The target is phosphoribosylformylglycinamidine synthase subunit PurS, from Verrucomicrobiota.

Target sequence: MKVKVVVMPKAAVLDPQGNAVRDAMRHLGMPEVRSVRIGKYMEIEVDGENGELESRLHGLCRDLLSNPVIEDYELQKAEVPSTPAFGVADKEQKSEVRSHKSEDRGQRSQVR

Starting minibinder sequence: SNNMSLEERIAMYREQLAAIEDSFRKLDRFARAPIPSSEAKAGLLAFIAWQKGQYLEIYNAIRKDLDELLAQQ

The two are predicted to dock like this:
């Protein structure tokens, strides 16, 4: 089976790497960036598929790949979706979409 | 979590610091695991070092905030 694991800091935990990236993005021309959260993404391929294999994989997720008190992990069996973190934010809040924003801009092609 | 008191913030930070310290101990146990392949062992140790680096940055940020909170008491 192929498995996707996303590890993210818990919301109540300081994320100095995310804060540093946010500040860098602001200096690089996006002062509108309010927050950045940085996690870990792993794709794991396992020979076989059964509940015992899943249980052992969850053990390594808790003990090696993350810290459950300061981080959350999500384990997803891979089928079609490419990354769980991306699909969560974009797909759920589309009900209010669009409008008059057909024009694009933000294609930055010049320095300054 | 929205309206945390000073005491609640201190307790939260102390718990987070303890969790990071425990994580270092867990990673050290993995680093000692007998792995016959020298390449696989080196990969595990490199991953563990990377994890420790991330957790140390978080630890230092929490420690700084906690010290500042305690100094205000």
């Amino acid at each position: 089976m192929k498995v996707k694991v996303v590890v993210m800091p818990k919301a109540a935990v300081l994320d100095p790497q995310g804060n540093a990236v946010r500040d860098a993005m602001r200096h690089l021309g996006m002062p509108e960036v309010r927050s950045v959260r940085i996690g870990k993404y792993m794709e794991i391929e396992v020979d076989g598929e059964n509940g015992e294999l899943e249980s052992r994989l969850h053990g390594l997720c808790r003990d090696l790949l993350s810290n459950p008190v300061i981080e959350d992990y999500e384990l997803q069996k891979a089928e079609v979706p490419s990354t769980p973190a991306f699909g969560v934010a974009d797909k759920e809040q589309k009900s209010e979409v669009r409008s008059h924003k057909s024009e694009d801009r933000g294609q930055r092609s010049q320095v300054r | 979590s929205n309206n945390m008191s000073l005491e609640e913030r201190i307790a939260m930070y102390r718990e987070q610091l303890a969790a990071i310290e425990d994580s270092f101990r867990k990673l050290d146990r993995f680093a000692r695991a007998p792995i016959p392949s020298s390449e696989a062992k080196a990969g595990l140790l490199a991953f563990i070092a990377w994890q420790k680096g991330q957790y140390l940055e978080i630890y230092n940020a929490i420690r700084k905030d906690l010290d500042e909170l305690l100094a205000q008491q």

Every structure and every effect on binding described here is a computational prediction, not a measurement.

## Variant 1

With the starting design as the parent sequence, what happens when its second helix receives F47M+E57D?

Prediction: The variant is a poorer predicted binder. Methionine still lies against the target's L64 and L65, as the ring did. The shorter aspartate keeps a hydrogen bond to target Q17 but no longer rests against it. Binder Q51 also loses its packing with target K40 and its bond to the L65 backbone, so even conservative replacements can disturb a neighbor.

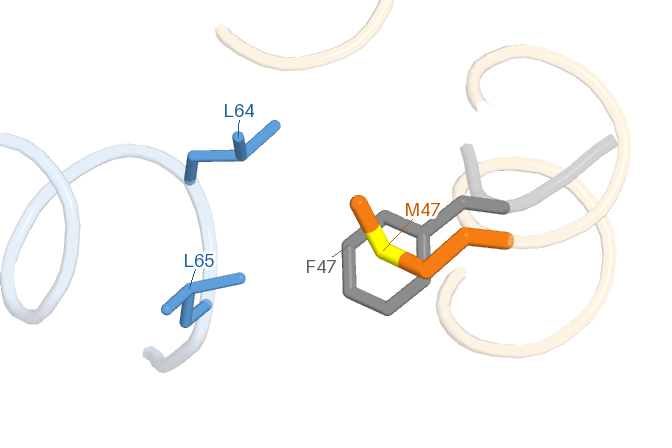
F47M beside target L64 and L65, with the old side chain in gray, the new one in orange and target residues in blue. In every panel, a dashed line is a polar contact in that particular model; the text follows the consensus of the predictions, so the two can differ.

## Variant 2

How does the design respond to E15H+D65E, one replacement in each helix?

Prediction: It comes out far ahead and becomes the parent sequence. Binder E15 has no lasting contact with the target, whereas histidine settles against target V69. At binder position 65, the longer glutamate keeps the contact with target L14. Binder S23 also switches from leaning on target N67 to hydrogen bonding with it. Covering the nonpolar V69 is a plausible source of the gain, though neither replacement is tested alone.

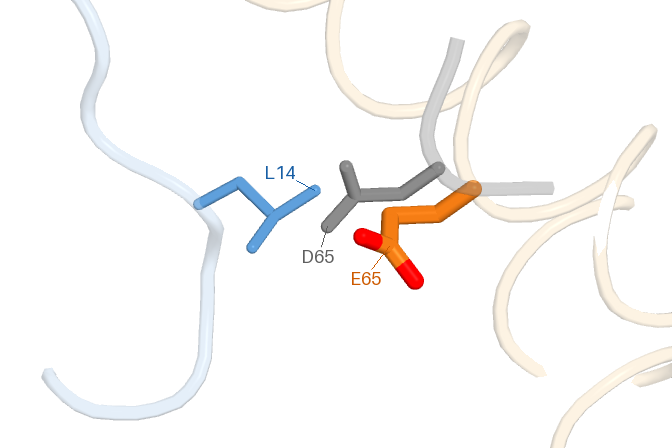
D65E next to target L14.

## Variant 3

What if histidine stands in for two larger aromatic residues, in F30H+Y55H?

Prediction: The variant underperforms badly in silico. On the binder's first helix, F30 covers target L60, D63 and L64, while histidine only grazes D63 and L64. On the second, H55 keeps tyrosine's hydrogen bond to target E71 but gives up the bond to the N67 backbone and the packing with N67 and I70. The smaller, more polar ring probably fills these sites less well.

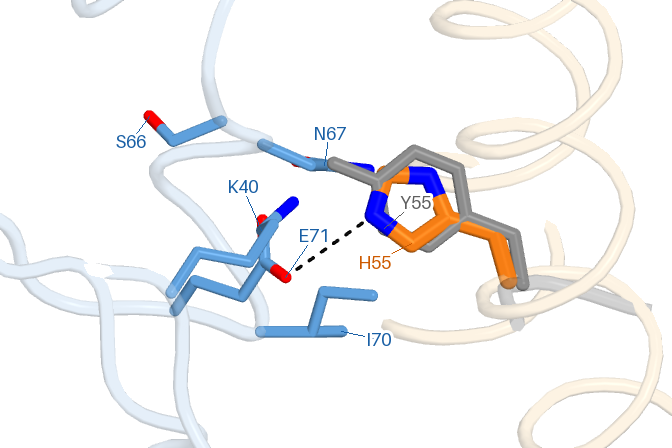
Y55H among target K40, S66, N67, I70 and E71.

## Variant 4

I20E+F47L puts a charge on the first helix and takes a ring off the second. What follows?

Prediction: This is a much poorer predicted binder. Binder E20 still meets target I70 and adds a hydrogen bond to N67, but binder A19 loses its backbone hydrogen bond with that asparagine, and H15 leaves target V69. Leucine at 47 retains target L64 and lets go of L65. A new hydrogen bond, it seems, need not repay the contacts lost around it.

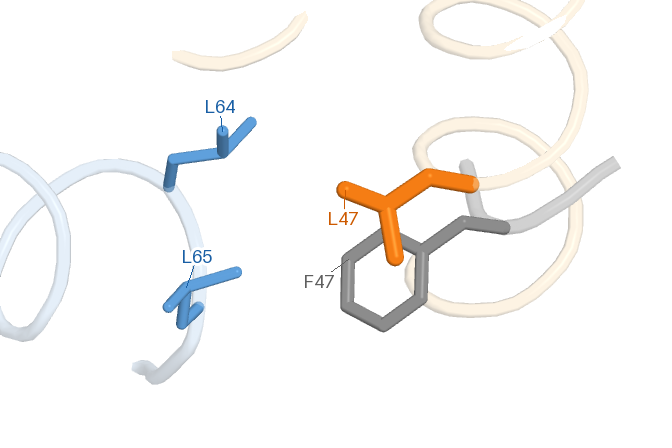
F47L with target L64 and L65.

## Variant 5

What comes of L27K+E57V, which makes a nonpolar position charged and a charged one nonpolar?

Prediction: The pair comes out behind. On the first helix, K27 trades leucine's nonpolar contact with target L64 for hydrogen bonds to the backbone of D63 and L64. Binder V57 sits against target P16, which glutamate only brushes. Meanwhile, the hydrogen bonds from binder A19 to target N67 and from binder Q51 to target K40 disappear, which may outweigh the additions.

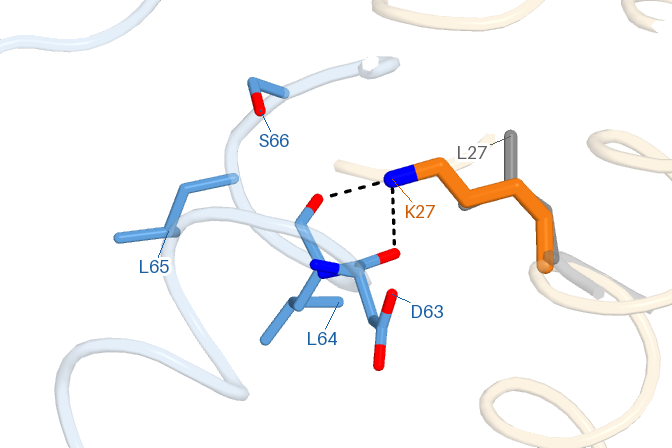
L27K near target D63, L64, L65 and S66, with the old binder overlaid on the new pose.

## Variant 6

Suppose the second helix takes a charge reversal and a shorter side chain, E57K+I62A. Which way does the design move?

Prediction: It underperforms the parent sequence in silico. Lysine at 57, like glutamate, makes only faint contact with target P16 and Q17. Alanine at 62 hardly reaches target L14, against which isoleucine rests. Binder Y13 picks up contact with that leucine, but perhaps too little to compensate.

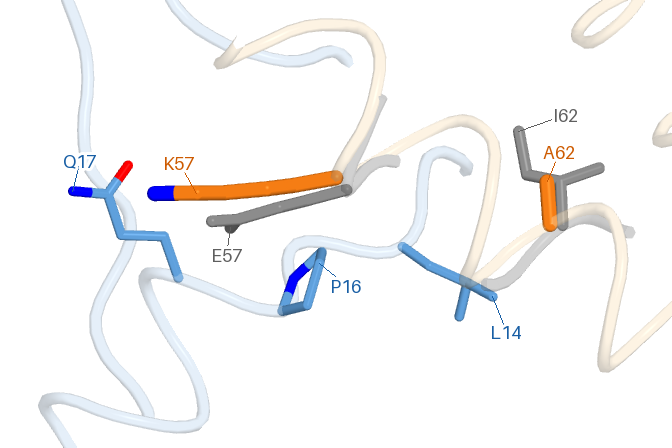
E57K+I62A alongside target L14, P16 and Q17.

## Variant 7

What happens when two first-helix residues trade identities, in H15F+F30H?

Prediction: The swap gives a poorer predicted binder. Phenylalanine at 15 meets target V69 just as histidine does. Histidine at 30 holds target L64 but loses L60 and D63. The contacts point toward position 30 as the cost, with no new partner at 15 to offset it.

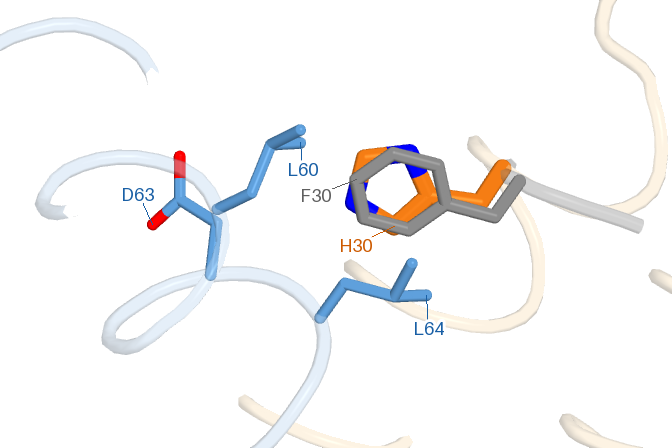
F30H facing target L60, D63 and L64.

## Variant 8

Both replacements in A19V+I48L stay nonpolar. How does the variant compare?

Prediction: It falls far behind in the prediction. Valine at 19, on the first helix, keeps alanine's contact with target V69 but loses the backbone hydrogen bond with N67. Binder H15, Q16 and L27 also come away from target V69, I70 and L64, respectively. Position 48 only skims target L64 with either side chain, so a likely explanation is that the branched valine crowds a close-fitting spot.

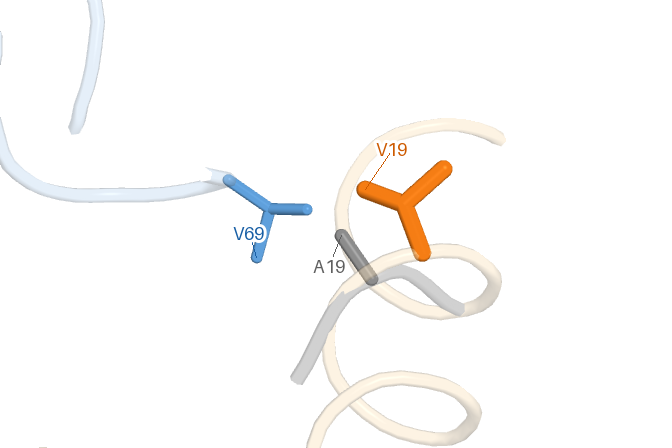
A19V by target V69, with the old binder superimposed on the new pose.

## Variant 9

What do a larger ring and a reversed charge, F47W+E65K, do for the second helix?

Prediction: Together they underperform in silico. Tryptophan keeps the contacts with target L64 and L65, reaches K40 and hydrogen bonds to the L64 backbone. Binder Q51 loses its own bond to that backbone, so the new bond amounts to an exchange. Lysine at 65 lies against target L14, as glutamate does. These contacts do not clearly explain the decline.

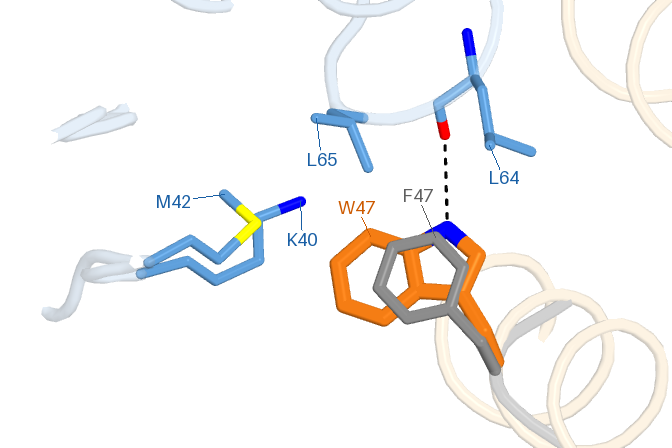
F47W amid target K40, M42, L64 and L65, with the old binder placed on the new pose.

## Variant 10

Q54N+E57I shortens an amide and removes a charge on the second helix. What is the effect?

Prediction: The variant is a better predicted binder and takes over as the parent sequence. Binder Q54 makes only glancing contact with target Q17, K40 and E71, whereas asparagine forms a hydrogen bond to Q17. Isoleucine at 57 nestles against target P16 and Q17, where glutamate is marginal. Binder A61 does lose contact with target L14. A nonpolar side chain beside a hydrogen-bonding one appears to suit the target's proline and glutamine, though their contributions cannot be separated.

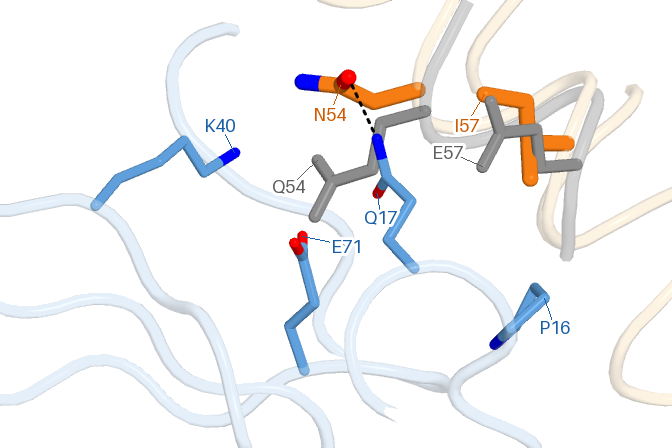
Q54N+E57I with target P16, Q17, K40 and E71.

## Variant 11

How does the first helix fare with arginine and leucine in place of two rings, Y13R+F30L?

Prediction: The design comes out well behind the parent sequence, by a large margin. Binder position 13 stays peripheral, brushing target A12 instead of L14. Leucine at 30 keeps target D63 and L64 but falls short of L60. Being hydrophobic may not be enough at 30, although this modest contact change does not fully account for so large a drop.

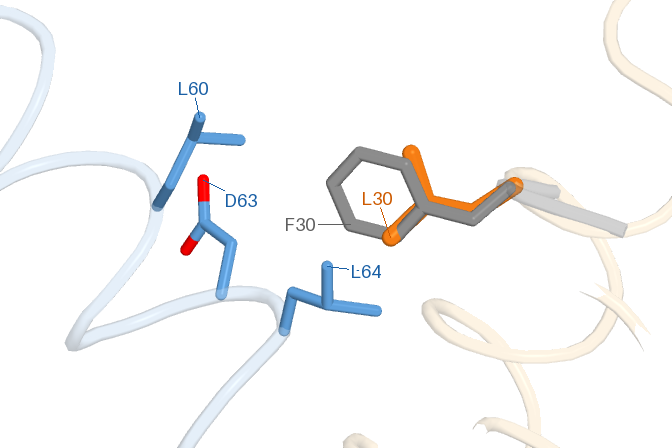
F30L against target L60, D63 and L64.

## Variant 12

What about A19S+L44F, adding a hydroxyl to the first helix and a ring to the second?

Prediction: This variant outperforms in silico and is carried forward as the parent sequence. Serine preserves alanine's contact with target V69 and its backbone hydrogen bond with N67, and adds a side-chain bond to N67. Phenylalanine at 44 rests on target L64, which leucine scarcely reaches. Either or both could help, since each adds a contact without displacing another.

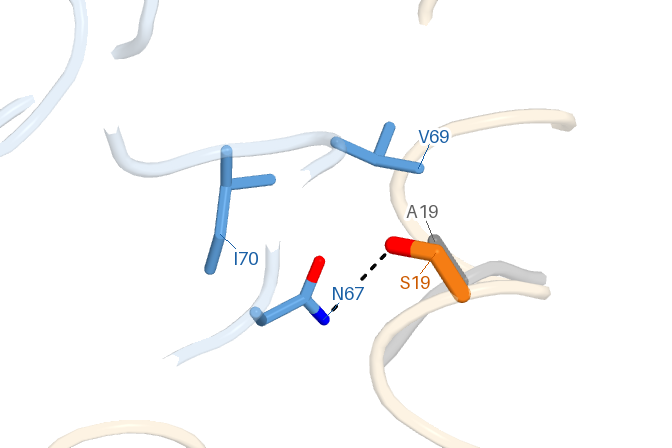
A19S beside target N67, V69 and I70.

## Variant 13

If the same two positions change again, through S19L+F44Y, what results?

Prediction: The result is a far poorer predicted binder. Leucine keeps target V69 but forfeits serine's hydrogen bonding with N67, and binder H15 and Q16 separate from target V69 and I70. Valine at 19 shows a similar pattern, strengthening the inference that this site has little room. Tyrosine at 44 also retains only a trace of phenylalanine's contact with target L64.

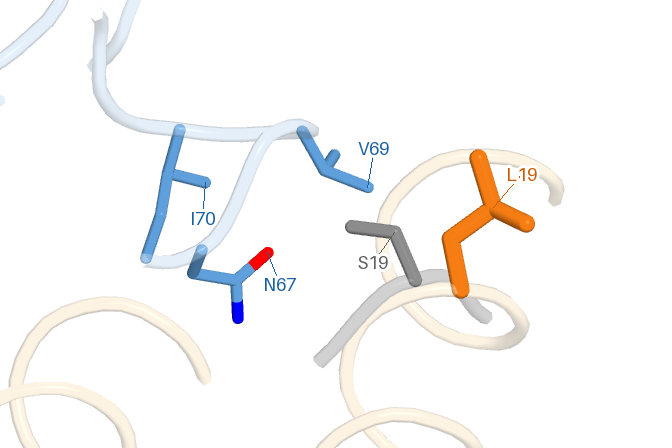
S19L near target N67, V69 and I70.

## Variant 14

I48V+A61R trims one second-helix side chain and lengthens another. Where does that leave the design?

Prediction: It comes out about level, and the parent sequence stays as it is. Valine at 48 drops an already faint contact with target L64. Arginine at 61 keeps alanine's contact with target P16 and extends to L14, which binder Y13 now meets too. Additional contact does not necessarily improve predicted binding.

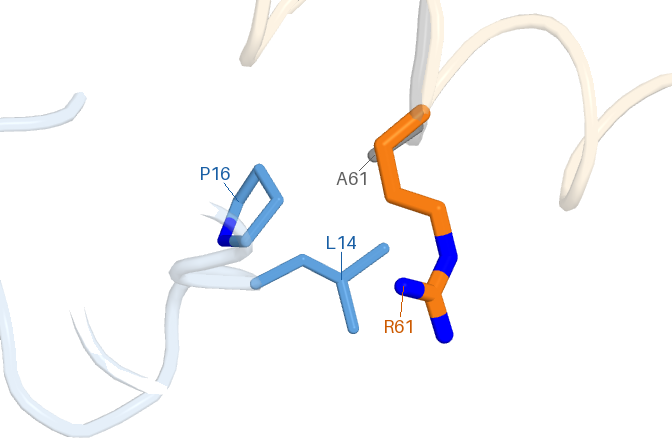
A61R alongside target L14 and P16.

## Variant 15

What happens with arginine on the first helix and histidine on the second, in F30R+Y55H?

Prediction: The variant underperforms by a wide margin in silico. Arginine only skirts target L60, D63 and L64, forming no salt bridge with the aspartate to replace the ring's packing. Histidine at 55 retains target I70 and E71 but again loses N67, probably because it lacks tyrosine's reach. Binder K26 also stops resting on target D63, and binder N54 loses its hydrogen bond to target Q17.

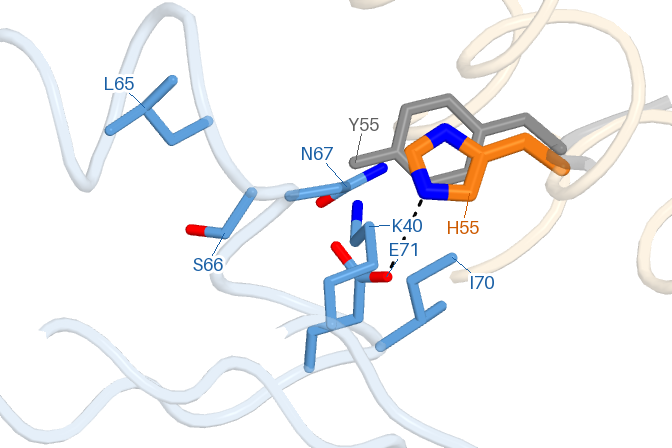
Y55H surrounded by target K40, L65, S66, N67, I70 and E71.

## Variant 16

Q51F+I57T rearranges polar and nonpolar character along the second helix. How does it fare?

Prediction: It lands far behind the parent sequence. Binder Q51 hydrogen bonds to target K40 and to the backbone of L64 and L65. Phenylalanine can lie against K40 and L65, but its side chain cannot make those bonds. Threonine at 57 keeps target P16 and loses Q17. Depriving the target's backbone of a polar partner is plausibly the larger cost.

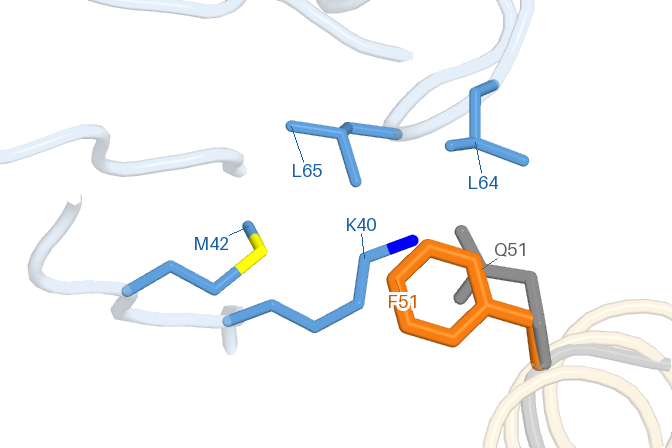
Q51F among target K40, M42, L64 and L65, with the old binder overlaid on the new pose.

## Variant 17

What if the first helix carries its phenylalanine one turn earlier, through L27F+F30I?

Prediction: Moving the ring yields a poorer predicted binder. Binder L27 only grazes target L64, and F27 does little more, brushing D63 and L64. Isoleucine at 30 holds target L64 but gives up L60 and D63. The ring apparently cannot do the same job from its new position.

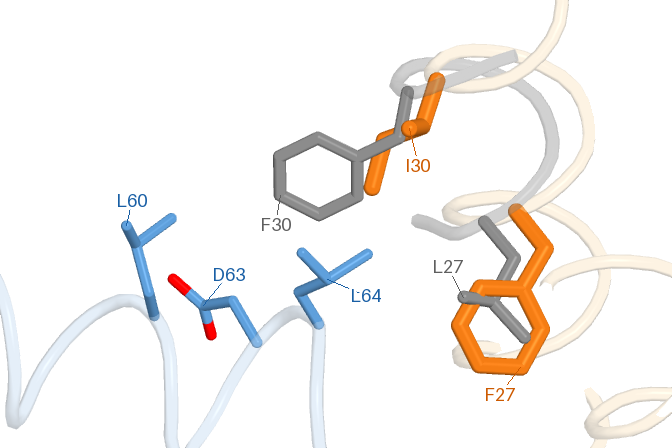
L27F+F30I facing target L60, D63 and L64.

## Variant 18

How does the design take Y13R+S19G, with arginine and glycine on the first helix?

Prediction: It comes out behind. Glycine keeps the backbone hydrogen bond with target N67 but loses serine's side-chain bond and its contact with V69. Arginine at 13 has no stable partner, where tyrosine lightly touches target L14. Smallness at 19 seems to preserve the backbone bond, while some side chain is needed for the other contacts.

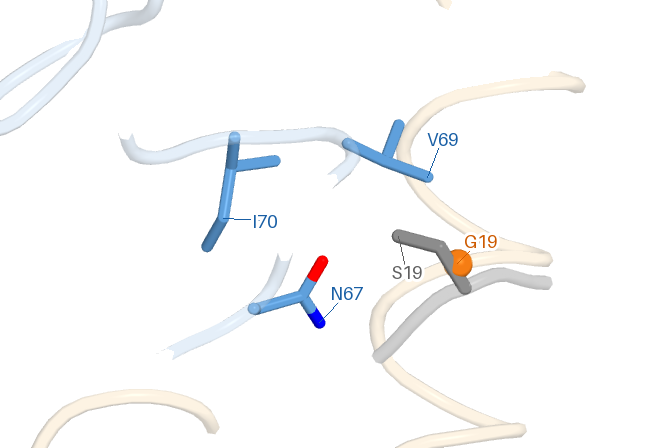
S19G next to target N67, V69 and I70.

## Variant 19

F30L+F47W shrinks one phenylalanine site and enlarges another. What is the net effect?

Prediction: The combination underperforms in silico. Leucine at 30 reduces a broad contact with target L60, D63 and L64 to a light touch on L64. Tryptophan at 47 meets target L64 and L65, as phenylalanine does. Binder K26 loses its salt bridge and packing with target D63, and binder F44 leaves target L64, suggesting that the whole patch loosens.

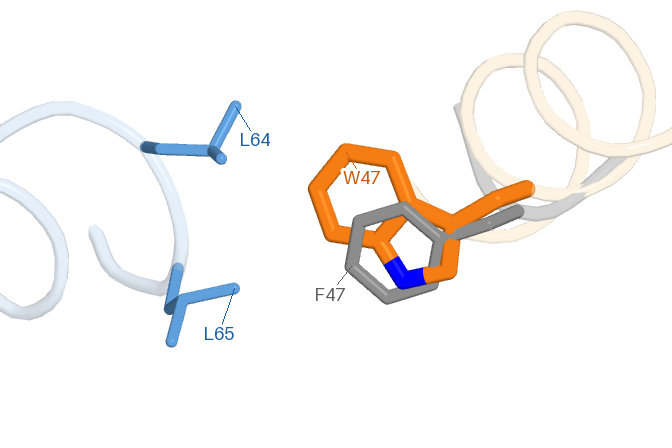
F47W beside target L64 and L65.

## What the predictions favor

The best design is variant 12, which carries E15H+A19S+L44F+Q54N+E57I+D65E. It is a far better predicted binder than the starting design, and its interface is modelled with confidence.

Final sequence: SNNMSLEERIAMYRHQLASIEDSFRKLDRFARAPIPSSEAKAGFLAFIAWQKGNYLIIYNAIRKELDELLAQQ

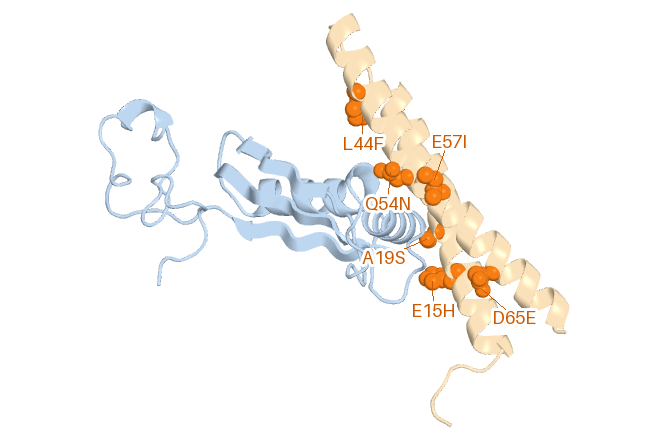
The whole final complex, with the target in pale blue, the binder in pale orange and side chains that differ from the start as orange spheres.

Because replacements come in pairs, preferences at single positions remain inferences. Over the target's hydrophobic L60, L64 and L65, the predictions favor phenylalanines at binder positions 30, 44 and 47, with binder K26 forming a salt bridge to target D63 beside them. Every variant that replaces F30 or F47 comes out behind, even with another hydrophobic residue.

In the polar part of the site, they favor side chains that can reach and hydrogen bond to the target's backbone. Binder Q51 bonds to target K40 and the backbone of L64 and L65, while binder Y55 links the target's N67 backbone and E71. Binder position 19 does best small, preferably as serine, which joins binder S23 in bonding to target N67. Nearby, binder H15 covers target V69, and binder Q16 and I20 cover target I70.

Around the target's L14, P16 and Q17, the favored binder arrangement is asparagine at 54, nonpolar isoleucine at 57 and glutamate at 65, with alanine or arginine tolerated at 61. The predictions argue against bulky residues at 19, smaller or charged substitutes for F30, a nonpolar ring at 51, histidine at 55, and new contacts that come at the expense of the existing hydrogen bonds.